# A minibinder along the sheet edge of a response regulator

A lysine in a target loop stood out at this site, a positive charge beside a largely nonpolar strand and its flanking helices. The target was a response regulator transcription factor from Bifidobacterium longum, and the binder had 63 residues. All structures and outcomes here came from model predictions, not from experiments.

Target sequence: MPGTEVCRAIRTKTPEVGLVGVTSYALASFHDEAARCGAQALVGKTDLNGIALAIRNAAQGLSTNELVLGDEGSGNSLSFMDAATAYAVLEDTSYAHRGALSGKERDTLRMYADGSTTKEIAERLGISVATVATFERRALAKLGARSRAHAISICVKRHEI

Starting binder: QFLAIQISRDGRPVDVDGDPVDVNNVDDRGARYDGFDVRALRDELRRQGILSRVARIRVYASR

This is the structural model for those sequences.
């Protein structure tokens, strides 16, 4: 799962944790995506002091907009939102996407996509075959998929696996 | 690479489903993610007094 989708998944569920993005790429490459996903800041991986400031603000629910985006933050960039605002915006947007896959459901589909059998998945996860079938059934329902192959296709296209 | 850092104020980190994470299974014990040293970050945060006010930091990395 991409780190931006991790932010979106967590922020969709709760306003009560801080989320800070860190990237080795140019900040402009991830800026708007990170903001849309409900992160409270985006910082370069080598800027340890900037990361620490962003974390301090994020722990209080606050965003950090001026630390690392001086030149690139003007003209065309979304602002990073505080945690409560991001949660409210994403909650409103996510009404059409209710029933996002759980981690267990996603792991099950990923293992099927890698060619694992139901038995092998059960053994690797330390669960019963019936439990694997339950995770698959829930995943199909959440995706509106008609088959395992259809569910895998949807997830690959959405970058969920 | 985009790393997502989760900061839980009261020591209650969550997974991507919003469920509580078992703190005994937190998987960031000095792992490096594309040259990013999570231990060095934690040490700097502790030196600045930030970790005394945040209970957990969890790093998510896509591969």
């Amino acid at each position: 799962m991409p780190g931006t989708e991790v932010c979106r998944a967590i922020r969709t569920k709760t306003p009560e944790v801080g989320l800070v993005g860190v990237t080795s790429y140019a900040l402009a490459s991830f800026h708007d995506e990170a903001a849309r996903c409900g992160a409270q800041a985006l910082v370069g991986k080598t800027d340890l002091n900037g990361i620490a400031l962003a974390i301090r603000n994020a722990a209080q629910g606050l965003s950090t907009n001026e630390l690392v985006l001086g030149d690139e933050g003007s003209g065309n960039s979304l602002s990073f939102m505080d945690a409560a605002t991001a949660y409210a915006v994403l909650e409103d947007t996510s009404y059409a996407h209710r029933g996002a896959l759980s981690g267990k459901e996603r792991d099950t589909l990923r293992m099927y996509a890698d060619g694992s059998t139901t038995k092998e998945i059960a053994e690797r996860l330390g669960i019963s075959v019936a439990t694997v079938a339950t995770f698959e059934r829930r995943a199909l329902a959440k995706l509106g998929a008609r088959s395992r192959a259809h569910a895998i296709s949807i997830c690959v296209k959405r970058h969920e696996i | 690479q985009f790393l997502a850092i989760q900061i839980s104020r009261d020591g209650r980190p969550v997974d991507v489903d919003g469920d509580p994470v078992d703190v005994n299974n937190v998987d960031d014990r000095g792992a490096r993610y594309d040259g990013f040293d999570v231990r060095a970050l934690r040490d700097e945060l502790r030196r600045q007094g930030i970790l005394s006010r945040v209970a957990r930091i969890r790093v998510y990395a896509s591969r």

The binder's first strand paired with the backbone of target Gly18, Val20 and Val22, while its helix lay against target Leu48 through Arg56. Each trial made swaps in the working design, the best binder up to that point.

## The helix and the paired strand

Trial 1 made Leu45Phe, and predicted recognition of the target deteriorated. The leucine, on the binder's helix, had rested against target Ala52 and Ile55. The variant could not be placed reliably, perhaps because the ring was too bulky to fit between the helices. Leucine stayed.

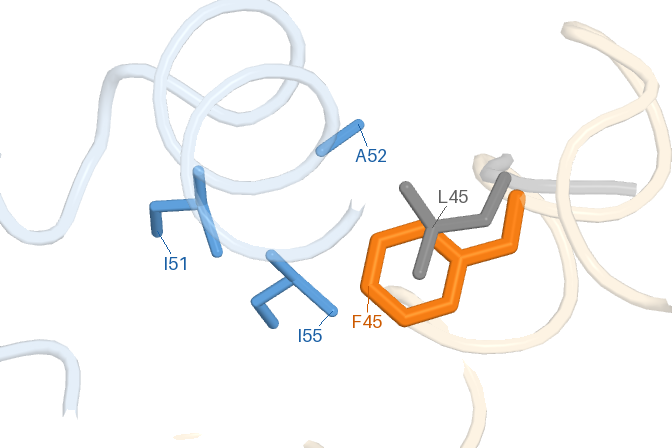
Leu45Phe near target Ile51, Ala52 and Ile55, with the old side chain gray, the new one orange and target residues blue. Here and below, any dashes link polar atoms that lie close in one sampled model; only those that persist from model to model count as bonds in the text.

With Ile5Tyr + Val16Arg + Tyr60Ile in trial 2, modelled binding weakened sharply. Binder Ile5 had touched target Val20 and Val22, loop residue Val16 had met target Met1 and Val6, and second-strand Tyr60 had covered target Val6 and Ile10. No dependable complex emerged, and with several nonpolar contacts altered together, no single swap could be blamed. All were dropped.

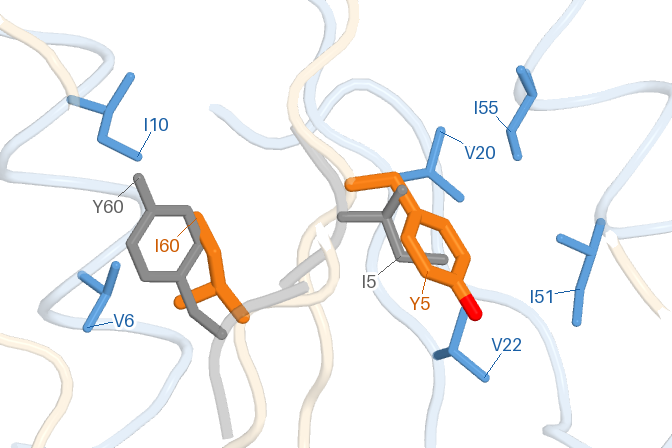
Ile5Tyr and Tyr60Ile with target Val6, Ile10, Val20 and Val22.

## The loop at target Lys45 and the neighboring strand

Trial 3 looked at Asp34Glu, and the predicted call was little change in binding. The binder's aspartate had made a hydrogen bond to target Ser24 and a salt bridge to target Lys45. The longer glutamate kept only a backbone hydrogen bond to that lysine, suggesting that the lost links had contributed little. It was not kept.

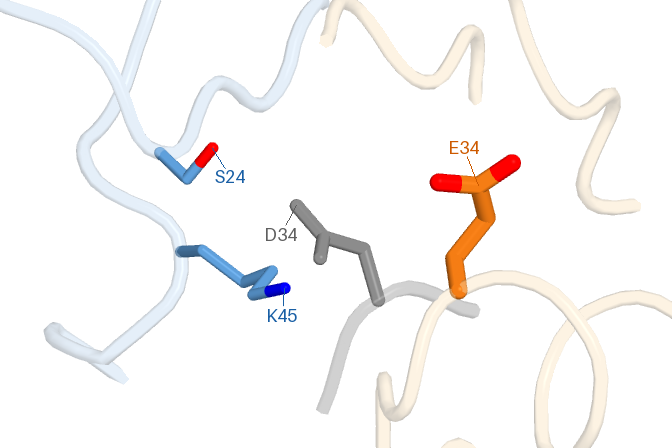
Asp34Glu with target Ser24 and Lys45.

Trial 4 took Ile5Tyr alone, and computed affinity worsened greatly. The isoleucine had joined target Val20 through the backbone while packing against it and target Val22. Tyrosine gave no trustworthy pose, possibly because its large ring obstructed strand pairing. This rejected swap was enough to explain trial 2, although its companions there were not thereby cleared.

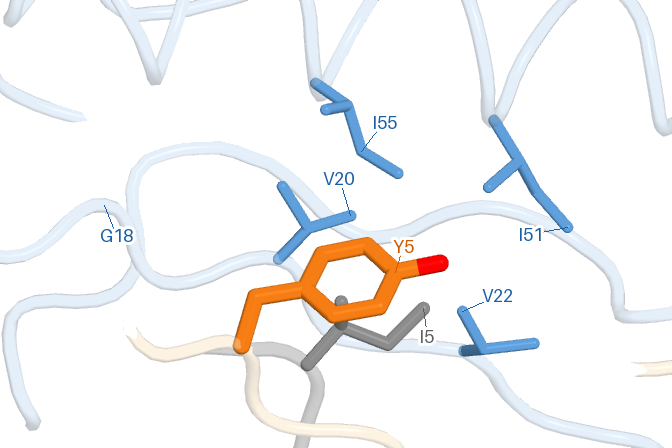
Ile5Tyr among target Val20, Val22, Ile51 and Ile55.

In trial 5, Asp34Leu had essentially no expected effect on affinity. Leucine gave up the aspartate's polar side-chain contacts but preserved the backbone bond to target Lys45, again implying that a negative charge was dispensable. The working design remained as it was.

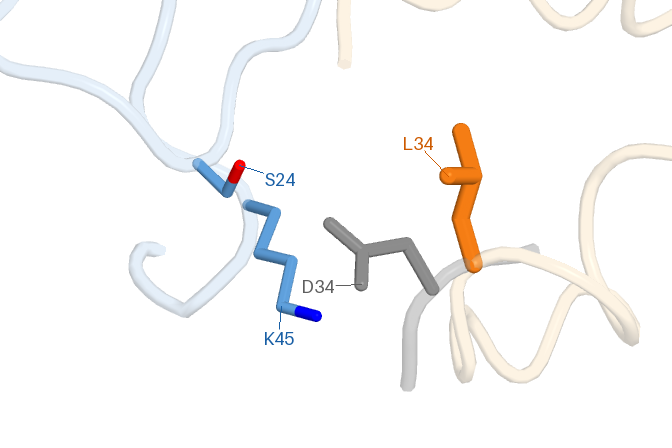
Asp34Leu beside target Ser24 and Lys45.

Phe36Met, in trial 6, left the modelled complex about as stable as before. This binder loop residue had touched target Lys45 and Ile51, whereas methionine reached only the lysine. A flexible nonpolar chain apparently served as well as the ring, but it was not adopted.

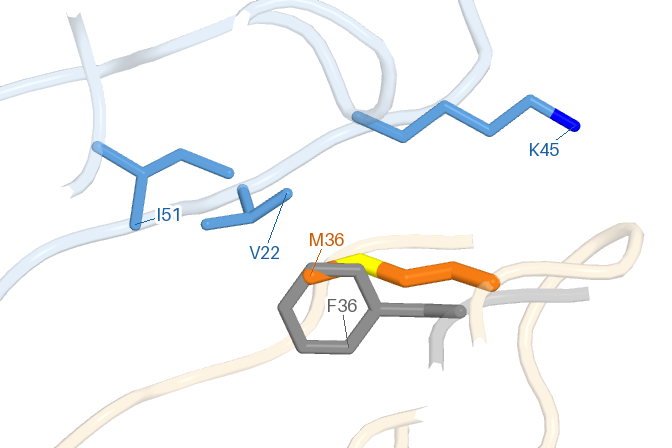
Phe36Met with target Val22, Lys45 and Ile51.

When trial 7 made Phe2Asn + Ile5Tyr + Glu44Val, predicted recognition deteriorated severely. Binder Phe2 had filled a pocket that included target Cys7, Phe30, Ala34 and Leu42, and the helix's Glu44 had touched target Leu48. The variant found no reliable placement and was discarded. A small polar asparagine seemed ill suited to that pocket, but Ile5Tyr alone had already caused a large loss.

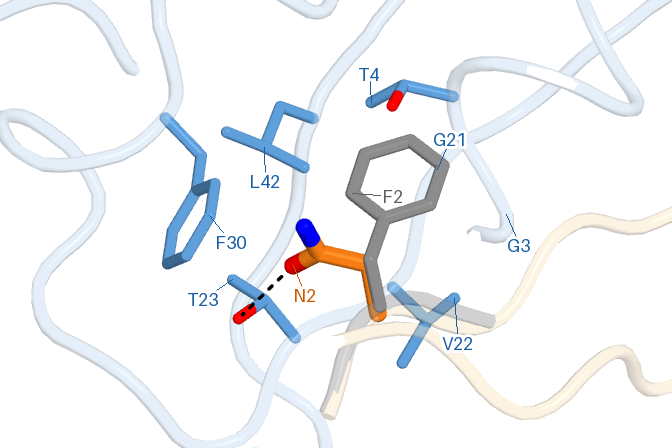
Phe2Asn among target Gly3, Thr4, Gly21, Phe30 and Leu42.

## The tail and the helix rim

With Ser62Phe in trial 8, computed binding held steady. The serine in the binder's tail had touched target Pro2, and phenylalanine also reached target Gly3. The added contact was perhaps too superficial to matter, and serine remained.

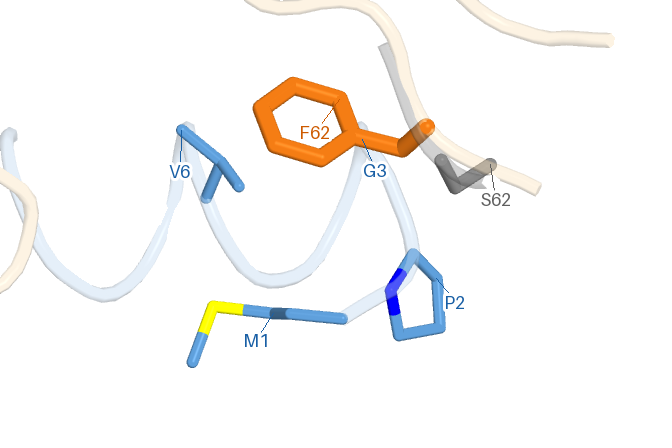
Ser62Phe near target Met1, Pro2, Gly3 and Val6.

Trial 9 examined Glu44Lys, which was predicted to do little to binding. Lysine maintained the helix's contact with target Leu48 and added packing and a hydrogen bond to target Asn49. Surface hydrogen bonds compete with water, which may explain the lack of gain. The swap was left out.

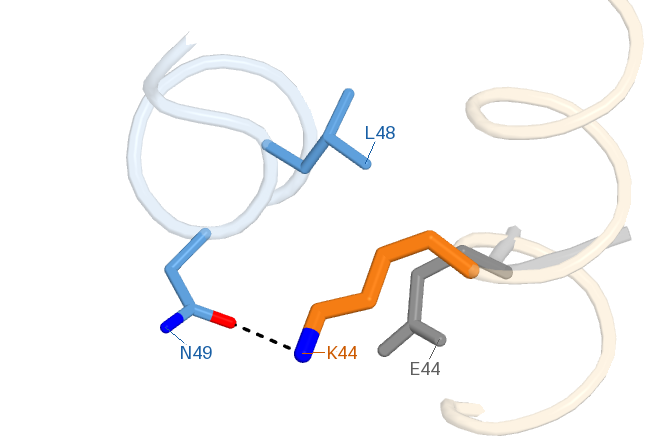
Glu44Lys with target Leu48 and Asn49.

Trial 10 introduced Gln48Arg, and predicted affinity improved. Glutamine on the binder's helix had only grazed target Asn49, Ala52 and Arg56. Arginine formed a hydrogen bond to that asparagine and lay against the alanine, so its longer reach plausibly helped in this setting. It entered the working design.

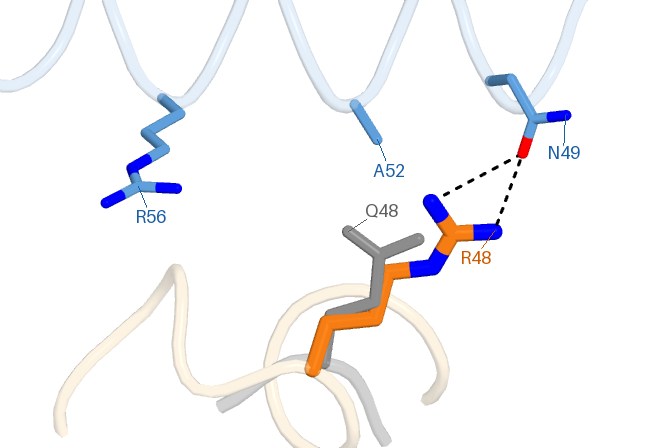
Gln48Arg with target Asn49, Ala52 and Arg56.

## The binder's loops and the target's amino terminus

The expected effect of Asp10Asn on affinity, in trial 11, was detrimental. Neither residue in this binder loop held a lasting contact with the target, so the contacts did not explain the loss. Aspartate stayed.

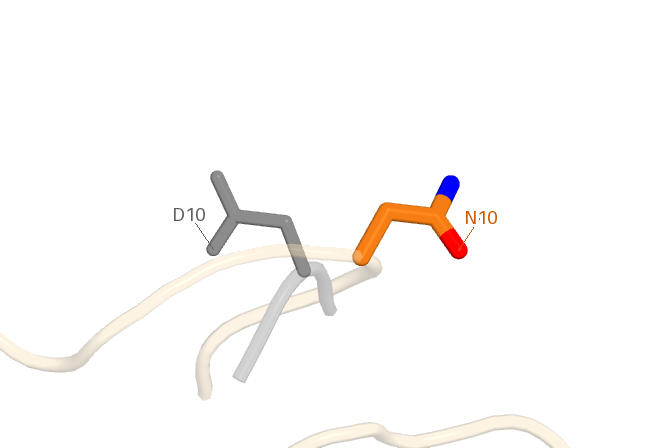
Asp10Asn, with no target residue close enough to draw.

In trial 12, Ser62Pro greatly stabilized the predicted complex. Serine had by then only brushed target Met1, whereas proline sat against target Met1, Pro2 and Gly3. Elsewhere, binder Gln6 and Val14 gained contact with target Ile10, and Val14 also reached target Lys13. Binder Val16 left target Met1 and Val6, and binder Leu41 left target Ile51. Since phenylalanine had added contact without benefit, proline's restriction of the backbone may have mattered more than coverage. It was carried forward.

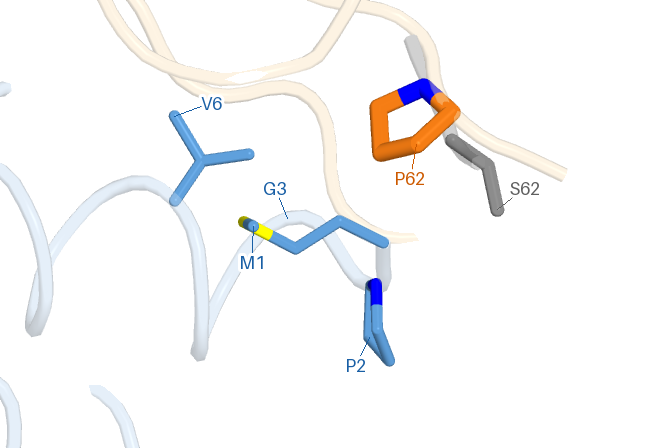
Ser62Pro with target Met1, Pro2, Gly3 and Val6.

## The margins of the interface

Once trial 13 made Gln6Glu + Asp34Arg + Arg48Leu, modelled recognition improved. Binder position 6 still lay on target Ile10 and Val17. Position 34 lost its links to target Lys45, but binder Gly35 gained a backbone hydrogen bond to that lysine, and binder Gln1 paired with the backbone of target Ser24. Leucine at binder position 48 surrendered the hydrogen bond to target Asn49 but removed a positive charge near target Arg56. A resettled loop or reduced repulsion could have helped, though this trial could not separate them. All three swaps were kept.

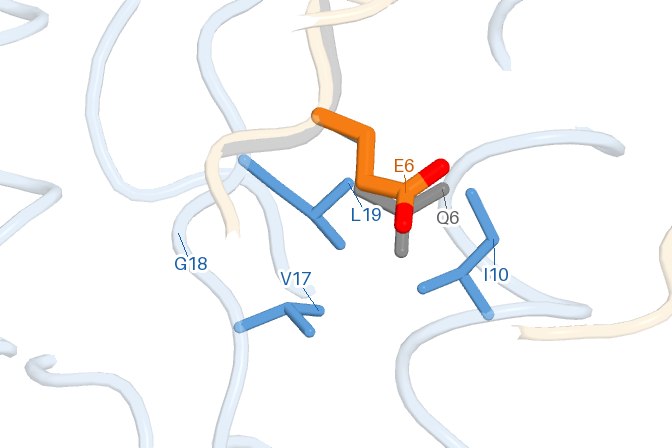
Gln6Glu with target Ile10, Val17, Gly18 and Leu19.

With the reversal Glu6Gln in trial 14, predicted binding stayed level. Both side chains rested on target Ile10 and Val17, suggesting that their shared shape counted for more than charge. Glutamate remained.

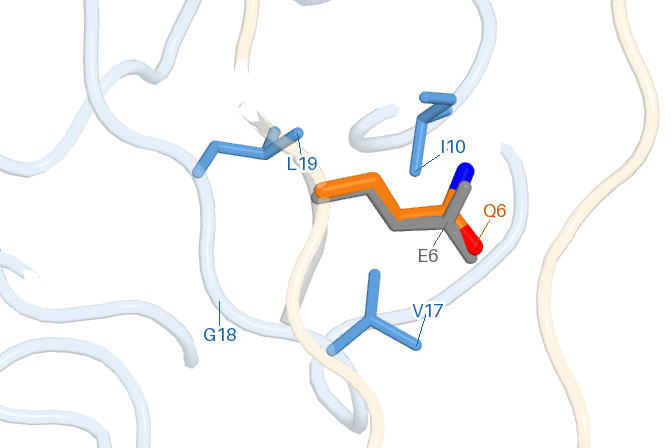
Glu6Gln beside target Ile10, Val17, Gly18 and Leu19.

Trial 15 looked at Tyr33Phe, and the prediction was much the same binding. Neither ring in this binder loop engaged the target consistently, so the hydroxyl presumably had little role at the interface. Tyrosine was retained.

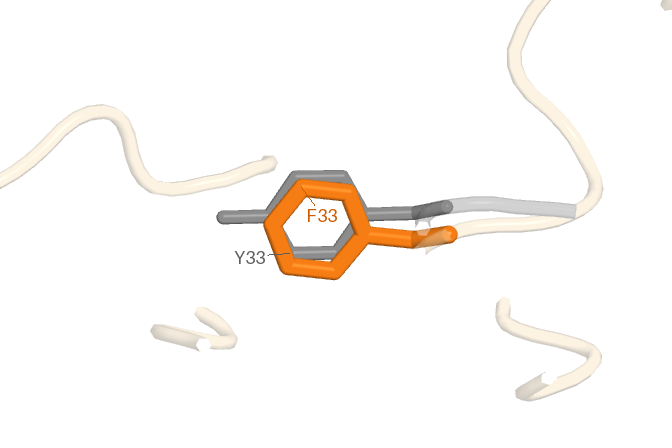
Tyr33Phe, with no target residue near enough to show.

## The face between the helices

Trial 16 introduced Leu45Trp, and computed affinity worsened drastically. Tryptophan touched target Ile51 and Ile55 in place of Ala52 and Ile55. Binder Phe36 and Leu41 both lost target Ile51, and Leu41 lost target Ile55 too. Taken with the phenylalanine result, this suggested that large rings here disrupted the surrounding packing. Leucine stayed.

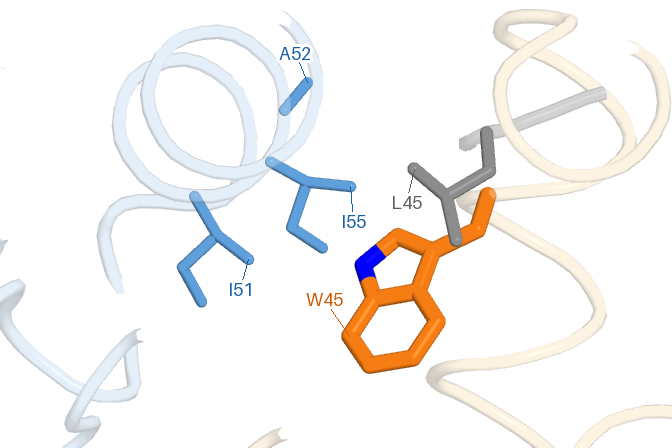
Leu45Trp with target Ile51, Ala52 and Ile55.

For Leu48Arg, in trial 17, no appreciable effect on affinity was expected. The binder's leucine had only skimmed target Asn49, Ala52 and Leu53. Arginine recovered its hydrogen bond to target Asn49 and its contact with target Ala52, but it sat near the like-charged target Arg56, and binder Glu44 lost its hold on the asparagine. Gains and losses may have cancelled, and leucine remained. With both reversals neutral, Asp34Arg became a plausible source of the gain in trial 13, though it was never tested alone.

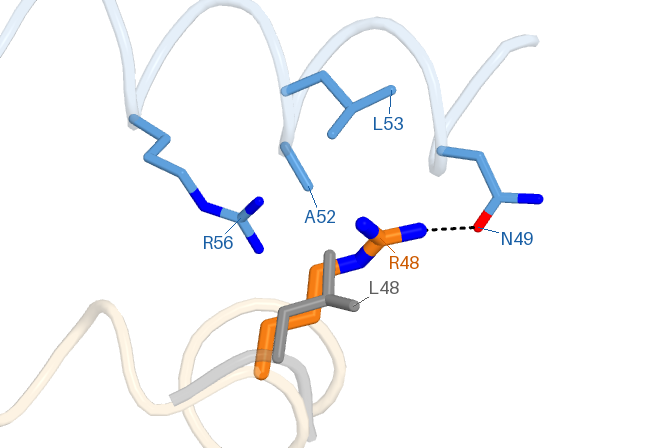
Leu48Arg with target Asn49, Ala52, Leu53 and Arg56.

## The whole interface

The best design came from trial 13 and carried Gln6Glu + Asp34Arg + Gln48Leu + Ser62Pro. Its predicted binding was far better than the starting binder's, and its interface was modelled with confidence.

Final binder: QFLAIEISRDGRPVDVDGDPVDVNNVDDRGARYRGFDVRALRDELRRLGILSRVARIRVYAPR

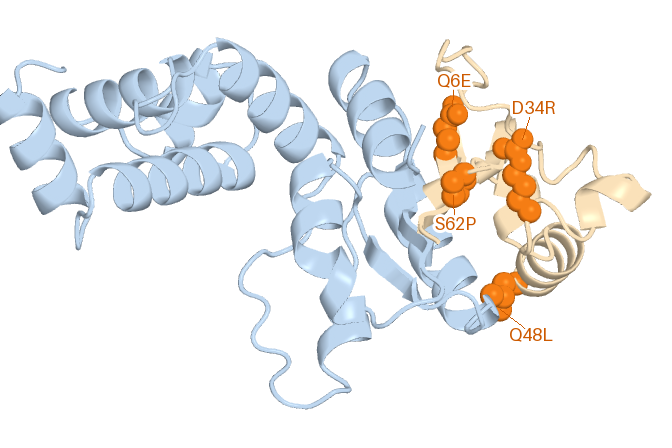
The final complex, with the target pale blue, the binder pale orange and side chains that differ from the start as orange spheres.

The predictions favored a binder strand paired through positions 3, 5 and 7 with target Val22, Val20 and Gly18, with an aromatic Phe2 in the neighboring pocket and a branched aliphatic residue at position 5. Binder Leu41 and Leu45 supplied nonpolar packing around target Ile55, while binder Val16 and Tyr60 covered target Val6 and Ile10.

Around that core, the predictions preferred proline at binder position 62 and aspartate over asparagine at 10. Positions 6, 33, 34, 36, 44 and 48 each tolerated alternatives, and a salt bridge to target Lys45 appeared unnecessary. The clearest things to avoid were bulky aromatic side chains at binder positions 5 and 45.